The binder covers a patch of helices and loops on an RNA 2',3'-cyclic phosphodiesterase from Alphaproteobacteria. Small hydrophobic side chains line the middle of this surface, with an exposed tryptophan, loop backbone and charged residues around them. Every structure here is computed, and every statement about binding is inferred from those models rather than measured.

The target sequence, which may be one domain of the enzyme, is: MRLFAAIAPPDKLRDRLVALQAGLPSGRLTAWENLHLSLAFFGELDGARAEDLHAALGGVRAPEFDLTFDGVGAFGGARPRLLYAGVGASPALFHLHDRVAQAARDAGVAMPAERYAPHVTLKRLKPGEMPAGRVARWLAGGAGFFAGPVPVRDFRLYRSTLGRVAPVYDEVARYGLAAPAGRR

The starting design, a 69-residue minibinder, is: MFDFIYNVELGGEEEFRESTRTLAEQFAARGKDVEEVLDFLTEGLNPRDPIVRRFRRLFRRYWREYLAR

Predicted structure:
Amino acid sequence: MRLFAAIAPPDKLRDRLVALQAGLPSGRLTAWENLHLSLAFFGELDGARAEDLHAALGGVRAPEFDLTFDGVGAFGGARPRLLYAGVGASPALFHLHDRVAQAARDAGVAMPAERYAPHVTLKRLKPGEMPAGRVARWLAGGAGFFAGPVPVRDFRLYRSTLGRVAPVYDEVARYGLAAPAGRR
Amino acid sequence: MFDFIYNVELGGEEEFRESTRTLAEQFAARGKDVEEVLDFLTEGLNPRDPIVRRFRRLFRRYWREYLAR
């Protein structure tokens, strides 16, 4: 099973993220229900490794925090392959990512030593699908996007499978974060 | 979100229609009310602007087409 950990956007944020898809070509757009902020990708795991991963993630301790979302961007340099909504600077988000990645390694999951780049994927691009001028206009139009504060109170484990039109993400577990002392 | 209608209009008629269809289909799949979504998407825009009127009309058409599938 293909597994990843993520933060689920609230419905109001999903609506705003969908609106950012204006100006993008149809095809390979992230569906409203599939929008997420990834924490870690675990890849293909068998049932025994997935159970070990679930147990290790249940041991993650990290505080609740707020996030902001800021602007838009593209990965792929001169040949953009992925268009996204940006995440405001968050030491707490990077801390949570580090805890999740370490828990996965402790469960025997191979975690590449790649730099974490927080983002919400809006669209994946086929080669040549979107001329550079159209990318530039979309980036300029989304540069002022801002949302938040958005409270983060848990993170989820998702299973990814192929659907007829888009991937299907099933939430298979949810892990609470530590509430502030004044908010029991 | 006021800027996107004018920004996609600069991309030409094909881009405008494609973007309008994309938004209509994404929101119609959610079972939302079409007029509430339109009010959200056009918040702060001049309702008498011909491009805003065209966007709203086209959006309603694509919304109905999606639900009829």
């Amino acid at each position: 099973m293909r597994l990843f950990a993520a933060i689920a956007p609230p419905d109001k944020l999903r609506d705003r993220l969908v609106a950012l898809q204006a100006g993008l070509p149809s095809g390979r757009l992230t569906a409203w229900e599939n929008l997420h902020l990834s924490l870690a990708f675990f890849g293909e795991l068998d049932g025994a490794r997935a159970e070990d991963l679930h147990a290790a993630l249940g041991g993650v301790r990290a505080p609740e925090f707020d996030l902001t979302f800021d602007g838009v961007g593209a990965f792929g340099g001169a040949r953009p392959r992925l268009l996204y909504a940006g995440v405001g600077a968050s030491p707490a988000l990077f801390h949570l990512h580090d805890r999740v990645a370490q828990a996965a390694r402790d469960a025997g999951v191979a975690m590449p030593a790649e730099r974490y780049a927080p983002h919400v994927t809006l669209k994946r691009l086929k080669p040549g699908e979107m001329p550079a001028g159209r990318v530039a206009r979309w980036l300029a139009g989304g540069a002022g996007f801002f949302a938040g504060p958005v409270p983060v109170r848990d993170f989820r484990l998702y299973r990814s499978t192929l659907g007829r039109v888009a991937p299907v993400y099933d939430e298979v577990a949810r892990y609470g974060l530590a509430a502030p002392a004044g908010r029991r | 979100m006021f800027d996107f209608i004018y920004n996609v209009e600069l991309g030409g008629e094909e881009e405008f229609r494609e973007s309008t269809r994309t938004l209509a289909e994404q929101f119609a799949a959610r079972g939302k009310d079409v007029e509430e979504v339109l009010d959200f998407l056009t918040e702060g825009l001049n309702p008498r602007d011909p491009i805003v009127r065209r966007f709203r009309r086209l959006f309603r058409r694509y919304w109905r087409e999606y639900l009829a599938r």

The binder's second helix supplies most of the contacts, flanked by its first and third. Each variant is made from, and compared with, the best design so far, called the parent. All replacements are in the binder.

The first variant changes glutamine 26 to tyrosine. Gln26, in the second helix, rests against the target's Val18 and hydrogen bonds to its Gln21 and the backbone of its Thr30 and Trp32. Predicted affinity decreases sharply, and the model cannot place the binder reliably. A rigid aromatic ring probably cannot reproduce the bonds of a compact amide that both donates and accepts.

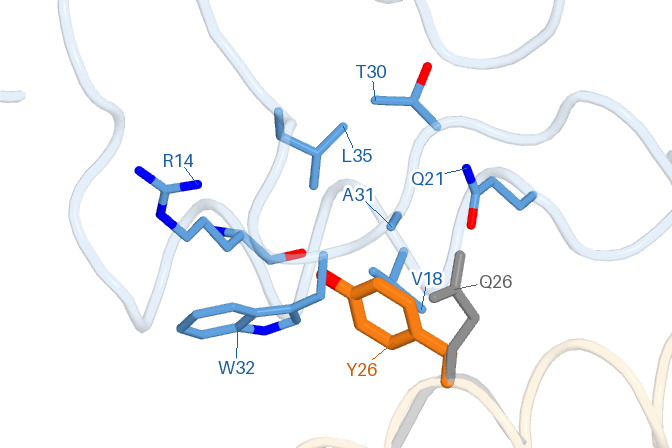
Glutamine 26 to tyrosine is overlaid on the parent's pose near the target's Val18, Gln21, Thr30 and Trp32, with the old side chain gray, the new one orange and target residues blue. These views use one predicted model apiece and draw its polar contacts as dashes; the text follows the consensus of the predictions, so the two can differ.

Next comes lysine 32 to arginine, at a loop position that forms a salt bridge with the target's Asp15. The variant ranks higher and becomes the parent. The bridge persists, and arginine's broad guanidinium group may pair with the carboxylate more favorably.

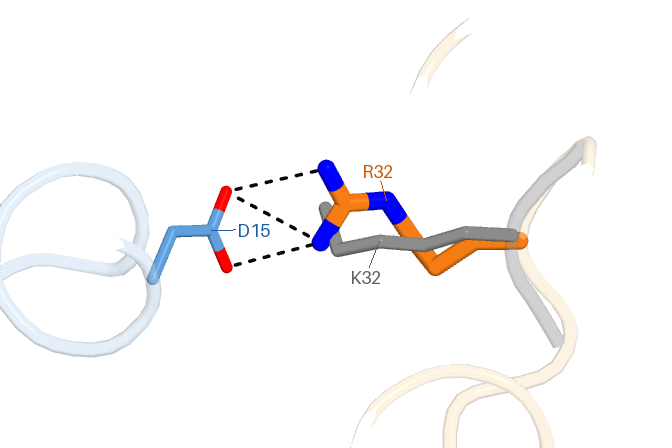
Lysine 32 to arginine is shown with the target's Asp15.

Serine 19 to isoleucine alters a second-helix residue that touches the target's Ala22 and hydrogen bonds to the backbone of its Gly23. This replacement is predicted to diminish binding greatly, and no dependable pose emerges. Isoleucine lacks the hydroxyl, and its branched bulk probably crowds a close approach to the target's loop.

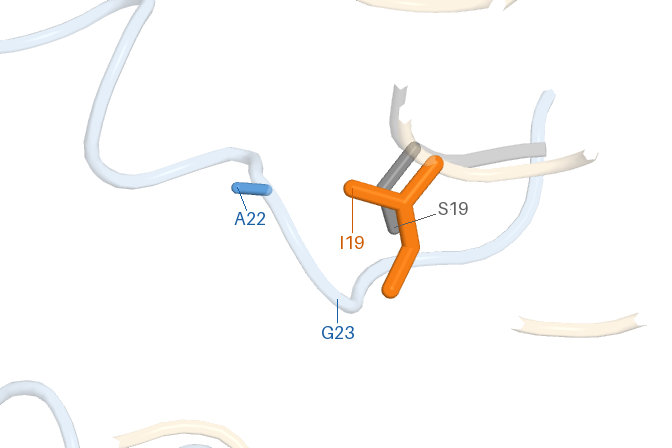
Serine 19 to isoleucine appears beside the target's Ala22 and Gly23.

Glutamine 26 to glutamate is paired with arginine 30 to methionine. Gln26 holds its hydrogen bonds, while Arg30, a turn along the helix, lies against the target's Trp32 and forms a salt bridge with its Glu33. The variant is far inferior by the score, and its placement is uncertain. Glutamate lacks the amide's donor and methionine lacks the charge, so either could be responsible.

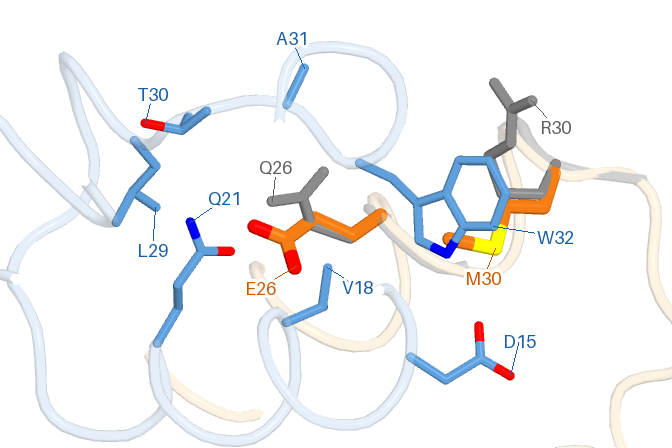
Glutamine 26 to glutamate and arginine 30 to methionine are overlaid on the parent's pose near the target's Gln21, Thr30 and Trp32.

Another variant combines phenylalanine 2 to leucine with phenylalanine 40 to lysine. Phe2, in the N-terminal loop, only grazes the target's Ala19; Phe40, in the third helix, leans on its Asp15 and Arg16. The pair ranks much lower, with no trustworthy complex. Exchanging the ring for a positive charge near the target's Arg16 is a plausible cause, although the replacements are not separated.

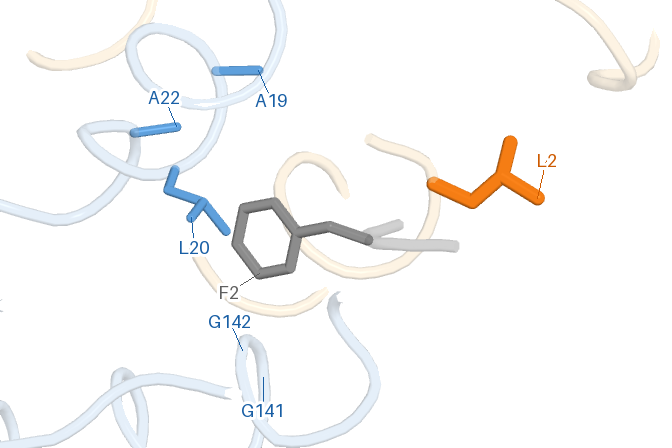
Phenylalanine 2 to leucine is overlaid on the parent's pose near the target's Ala19, Leu20 and Ala22.

Glutamate 9 to alanine and aspartate 39 to glutamate affect the first and third helices, where neither original residue touches the target consistently. Predicted affinity increases, and both replacements are carried forward. The new residues also stay clear of the target, so contacts do not explain the gain. Both generally favor helices, which might steady the binder's fold.

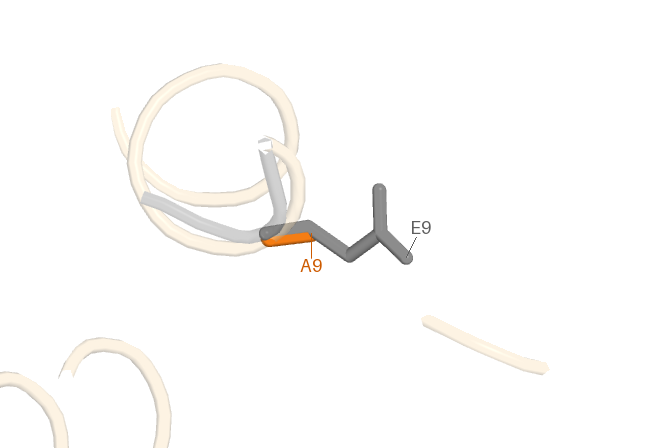
Glutamate 9 to alanine is shown, with no target residue close enough to draw.

Glutamine 26 to arginine now accompanies arginine 32 to lysine. The old residues bond, respectively, to the target's Gln21 and nearby backbone, and to its Asp15. The variant falls far below the parent in rank. Lys32 keeps the salt bridge, and Arg26 retains the bonds to the target's Gln21 and Thr30 and reaches its Leu29, but loses the bond to its Trp32 backbone. Contacts with the target's Gly23 and Pro25 also lapse. The longer side chain may shift the helix, while the return to lysine probably gives back the earlier gain.

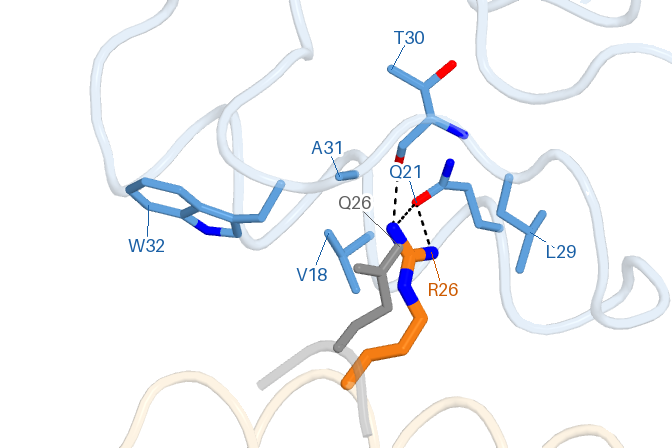
Glutamine 26 to arginine is shown among the target's Val18, Gln21, Leu29, Thr30 and Trp32.

Leucine 10 to arginine, in the first helix, is tested with threonine 20 to serine, in the second. Neither old residue has a lasting target contact. The combination is superior by the score and becomes the parent. Arg10 merely brushes the target's Arg137 and Ser20 makes no consistent contact, so the interface offers no clear explanation, and neither can be credited alone.

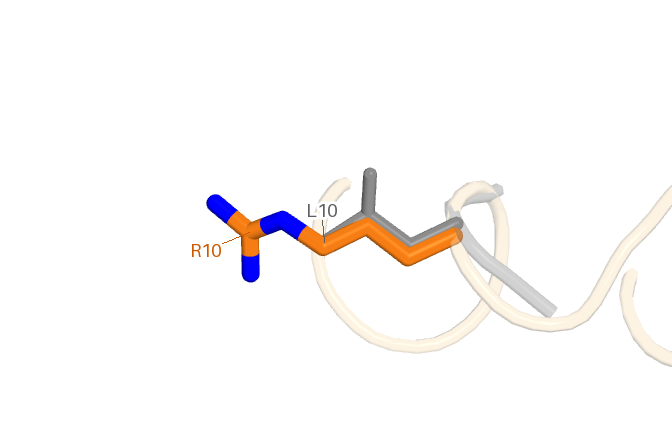
Leucine 10 to arginine is shown, with no target residue near enough to include.

Arginine 30 to serine changes only the residue that meets the target's Trp32 and Glu33. Predicted affinity decreases steeply. Ser30 engages neither, and the binder's Gln26 and Glu18 lose hydrogen bonds to the target's Trp32 backbone and Ser26, respectively. Arginine's length and charge apparently suit an aromatic ring beside an acid, and may help hold the rest of the helix in position.

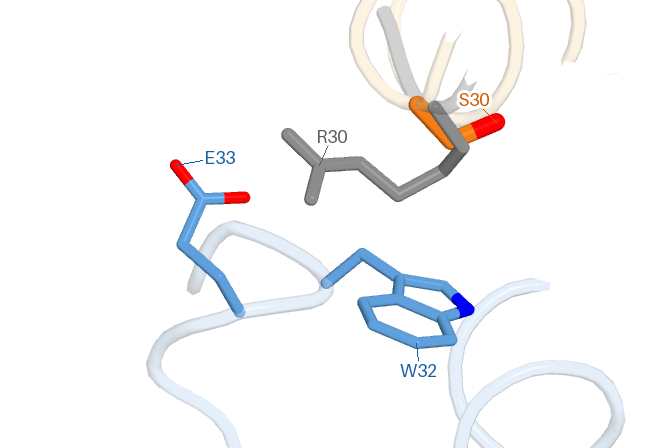
Arginine 30 to serine appears with the target's Trp32 and Glu33.

Phenylalanine 4 to serine is combined with arginine 30 to glutamate. Phe4, in the first helix, covers the target's Ala22, and Arg30 spans its Trp32 and Glu33. Together they are predicted to diminish binding severely, leaving the pose unresolved. Glutamate would likely repel the target's Glu33, and since losing Arg30 is already costly alone, the importance of Phe4 remains open.

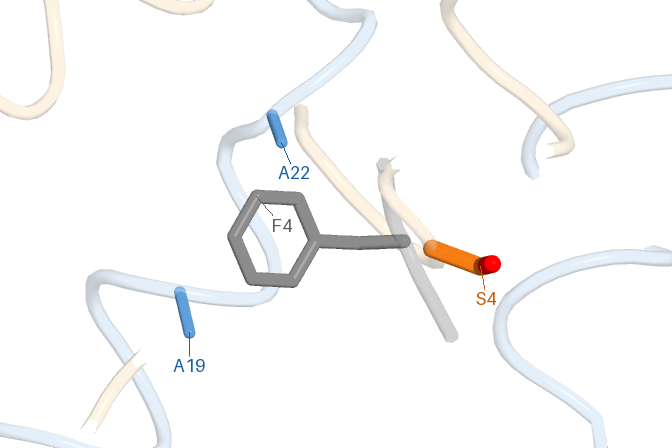
Phenylalanine 4 to serine is overlaid on the parent's pose beside the target's Ala19 and Ala22.

The next replacements are threonine 22 to lysine and phenylalanine 40 to leucine. Thr22, in the second helix, contacts the target's Leu29, and Phe40 its Asp15 and Arg16. This variant ranks far lower. Lys22 trades its contact for a hydrogen bond to the backbone of the target's Leu24, while Leu40 meets the target's Lys12 and Asp15 but leaves its Arg16. Contacts with the target's Gly23 and Pro25 disappear too, suggesting that the new bond does not compensate for disturbed packing.

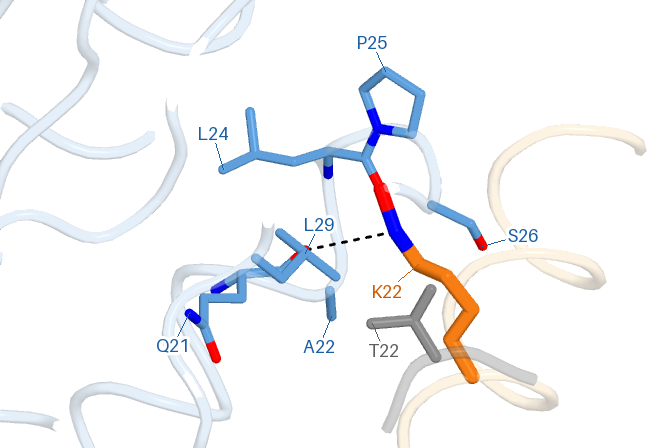
Threonine 22 to lysine is shown near the target's Leu24, Pro25, Ser26 and Leu29.

Valine 8 to leucine comes with glutamate 15 to histidine. Val8, in the first helix, touches the target's Ala22; Glu15, in the second, touches its Gly23 and forms salt bridges with its Arg134 and Arg137. By the score, the result is greatly inferior. Leu8 and His15 still reach the target's Ala22 and Gly23, but those bridges vanish, as do the bonds from the binder's Glu18 to the target's Ser26. Removing an acid opposite the arginines is the likelier cause, though it is not tested alone.

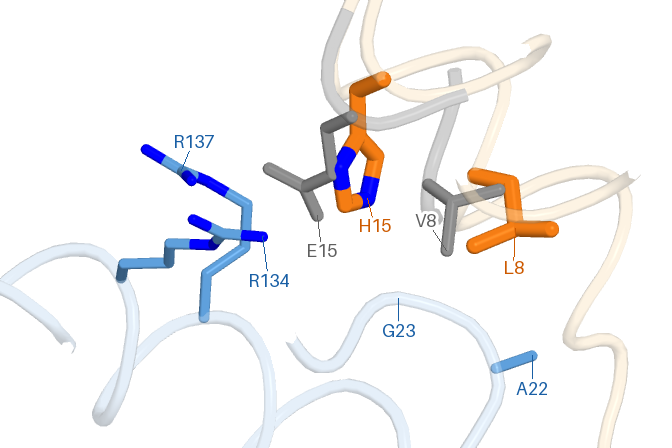
Valine 8 to leucine and glutamate 15 to histidine are shown with the target's Ala22, Gly23, Arg134 and Arg137.

Leucine 23 to valine and arginine 30 to phenylalanine both alter the second helix, where Leu23 sits against the target's Val18 and Arg30 against its Trp32 and Glu33. Predicted affinity decreases by a wide margin, and the model finds no convincing arrangement. Phenylalanine cannot form the salt bridge, and valine is shorter and less suited to helices than leucine; both may contribute.

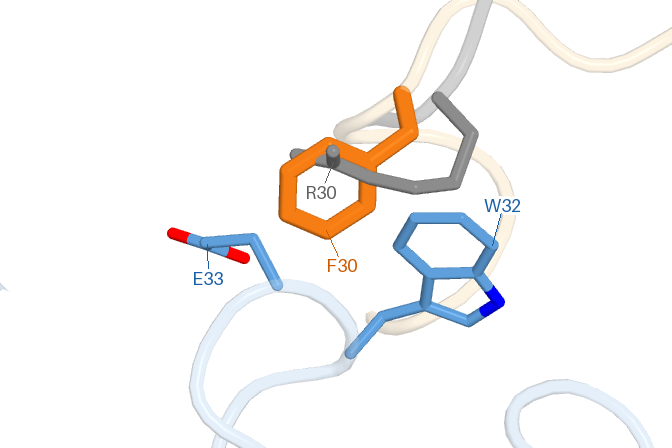
Arginine 30 to phenylalanine appears near the target's Trp32 and Glu33.

Valine 8 to methionine is joined by phenylalanine 27 to histidine. Val8 contacts the target's Ala22, and Phe27, in the second helix, lies over its Asp15 and Val18. The variant ranks much lower and has no reliable binding geometry. A more polar ring may cover the target's valine poorly, or methionine may be too long for its site.

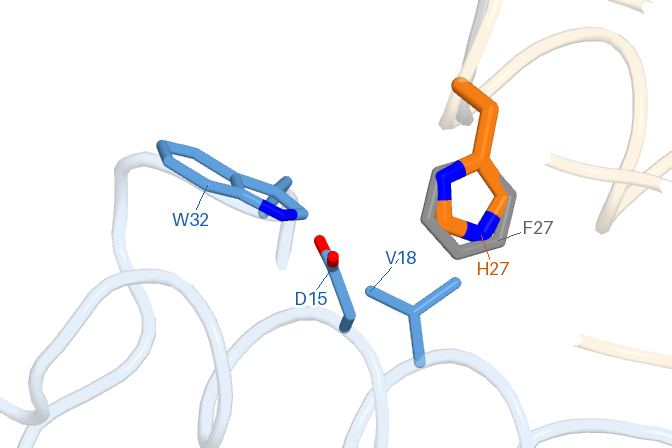
Phenylalanine 27 to histidine is overlaid on the parent's pose near the target's Asp15, Val18 and Trp32.

Glycine 11 to tyrosine adds a ring at a first-helix position that only skims the target's Arg137. The variant is inferior by the score, though by less than the earlier losses. Tyr11 does settle against that arginine, but the binder's Glu18 and Gln26 lose hydrogen bonds to the target's Ser26 and Trp32 backbone. The added bulk may nudge the binder away from a better overall fit.

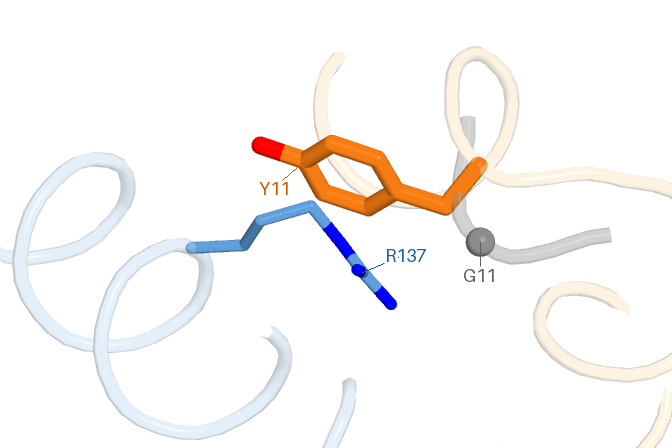
Glycine 11 to tyrosine is shown beside the target's Arg137.

Glycine 11 to glutamate is then tried with leucine 23 to tryptophan, changing residues near the target's Arg137 and Val18, respectively. Binding is predicted to diminish drastically, and the docking is uncertain. Tryptophan may be too large for the middle of the interface, but giving up glycine's small size and flexibility could also matter.

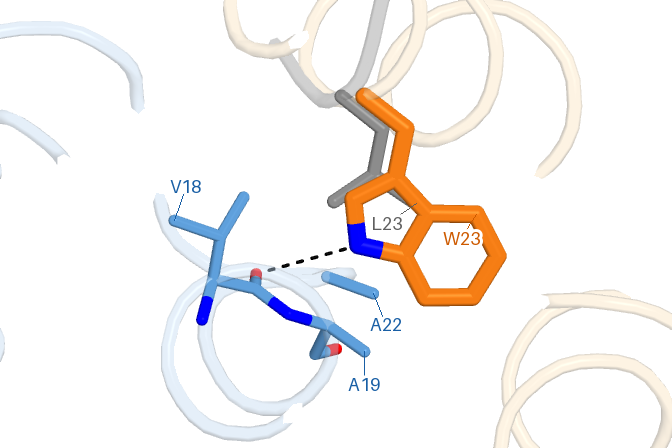
Leucine 23 to tryptophan is overlaid on the parent's pose near the target's Val18, Ala19 and Ala22.

Arginine 10 to lysine accompanies leucine 41 to aspartate. Arg10 has only glancing contact with the target's Arg137, as does Leu41, in the third helix, with its Ala19. Predicted affinity decreases greatly, and no credible pose is found. Such light contacts explain little; aspartate may destabilize the helix or place a charge in hydrophobic surroundings.

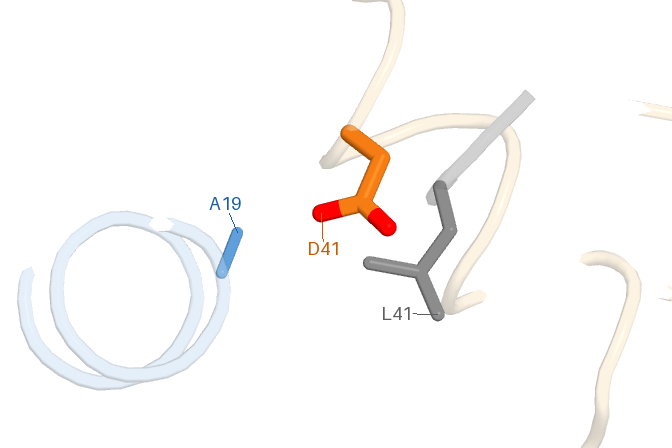
Leucine 41 to aspartate appears near the target's Ala19.

Phenylalanine 40 to valine and leucine 41 to isoleucine change neighbors that face the target's Asp15 and Arg16, and its Ala19, respectively. The variant ranks far lower. Val40 keeps its partners and adds the target's Lys12, and Ile41 contacts its Asp15 and Ala19. However, the binder's Phe4 leaves the target's Ala22, and its Glu15 no longer nestles against the target's Gly23 and Arg134. Adjacent β-branched residues may reshape the third helix or tilt the binder.

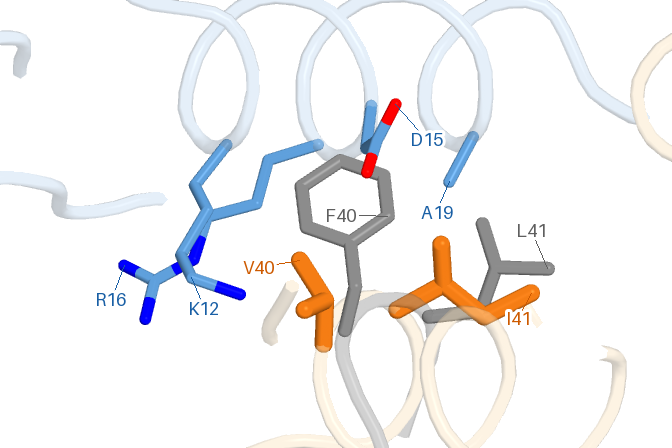
Phenylalanine 40 to valine and leucine 41 to isoleucine are shown with the target's Lys12, Asp15, Arg16 and Ala19, with the old binder overlaid on the new pose.

The best design overall carries glutamate 9 to alanine, leucine 10 to arginine, threonine 20 to serine, lysine 32 to arginine and aspartate 39 to glutamate. It ranks far higher than the start, and its interface is modelled with confidence.

Its sequence is: MFDFIYNVARGGEEEFRESSRTLAEQFAARGRDVEEVLEFLTEGLNPRDPIVRRFRRLFRRYWREYLAR

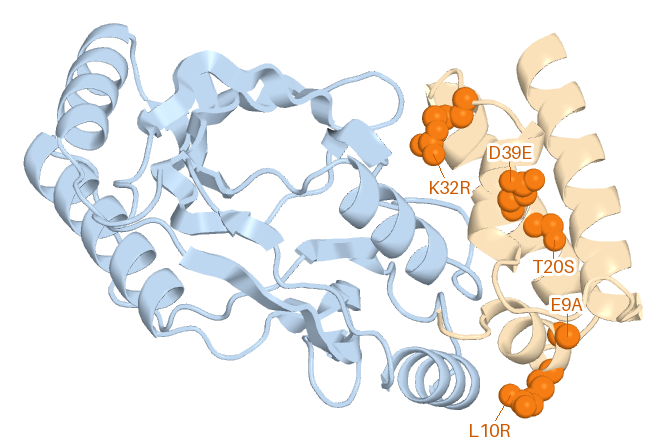
The whole final complex is shown with the target pale blue, the binder pale orange and the side chains that differ from the start as orange spheres.

The predictions favor a binder whose second helix stays closely fitted to this surface. Single replacements give the clearest preferences: a small hydroxyl side chain at binder position 19 for the target's Gly23 backbone, glutamine at 26 for its Gln21 and nearby backbone, arginine at 30 for its Trp32 and Glu33, and arginine over lysine at 32 for its Asp15.

The modelled contacts and paired replacements, less decisively, favor acids at binder positions 15 and 18 opposite the target's arginines and Ser26, and threonine at 22 against its Leu29. They also favor keeping the binder's hydrophobic Phe4, Val8, Leu23, Phe27 and Phe40 along the target's surface from Asp15 to Ala22. The predictions disfavor bulk at binder positions 11, 19 and 26, removal of complementary charges, and new local contacts that come at the expense of established hydrogen bonds and packing.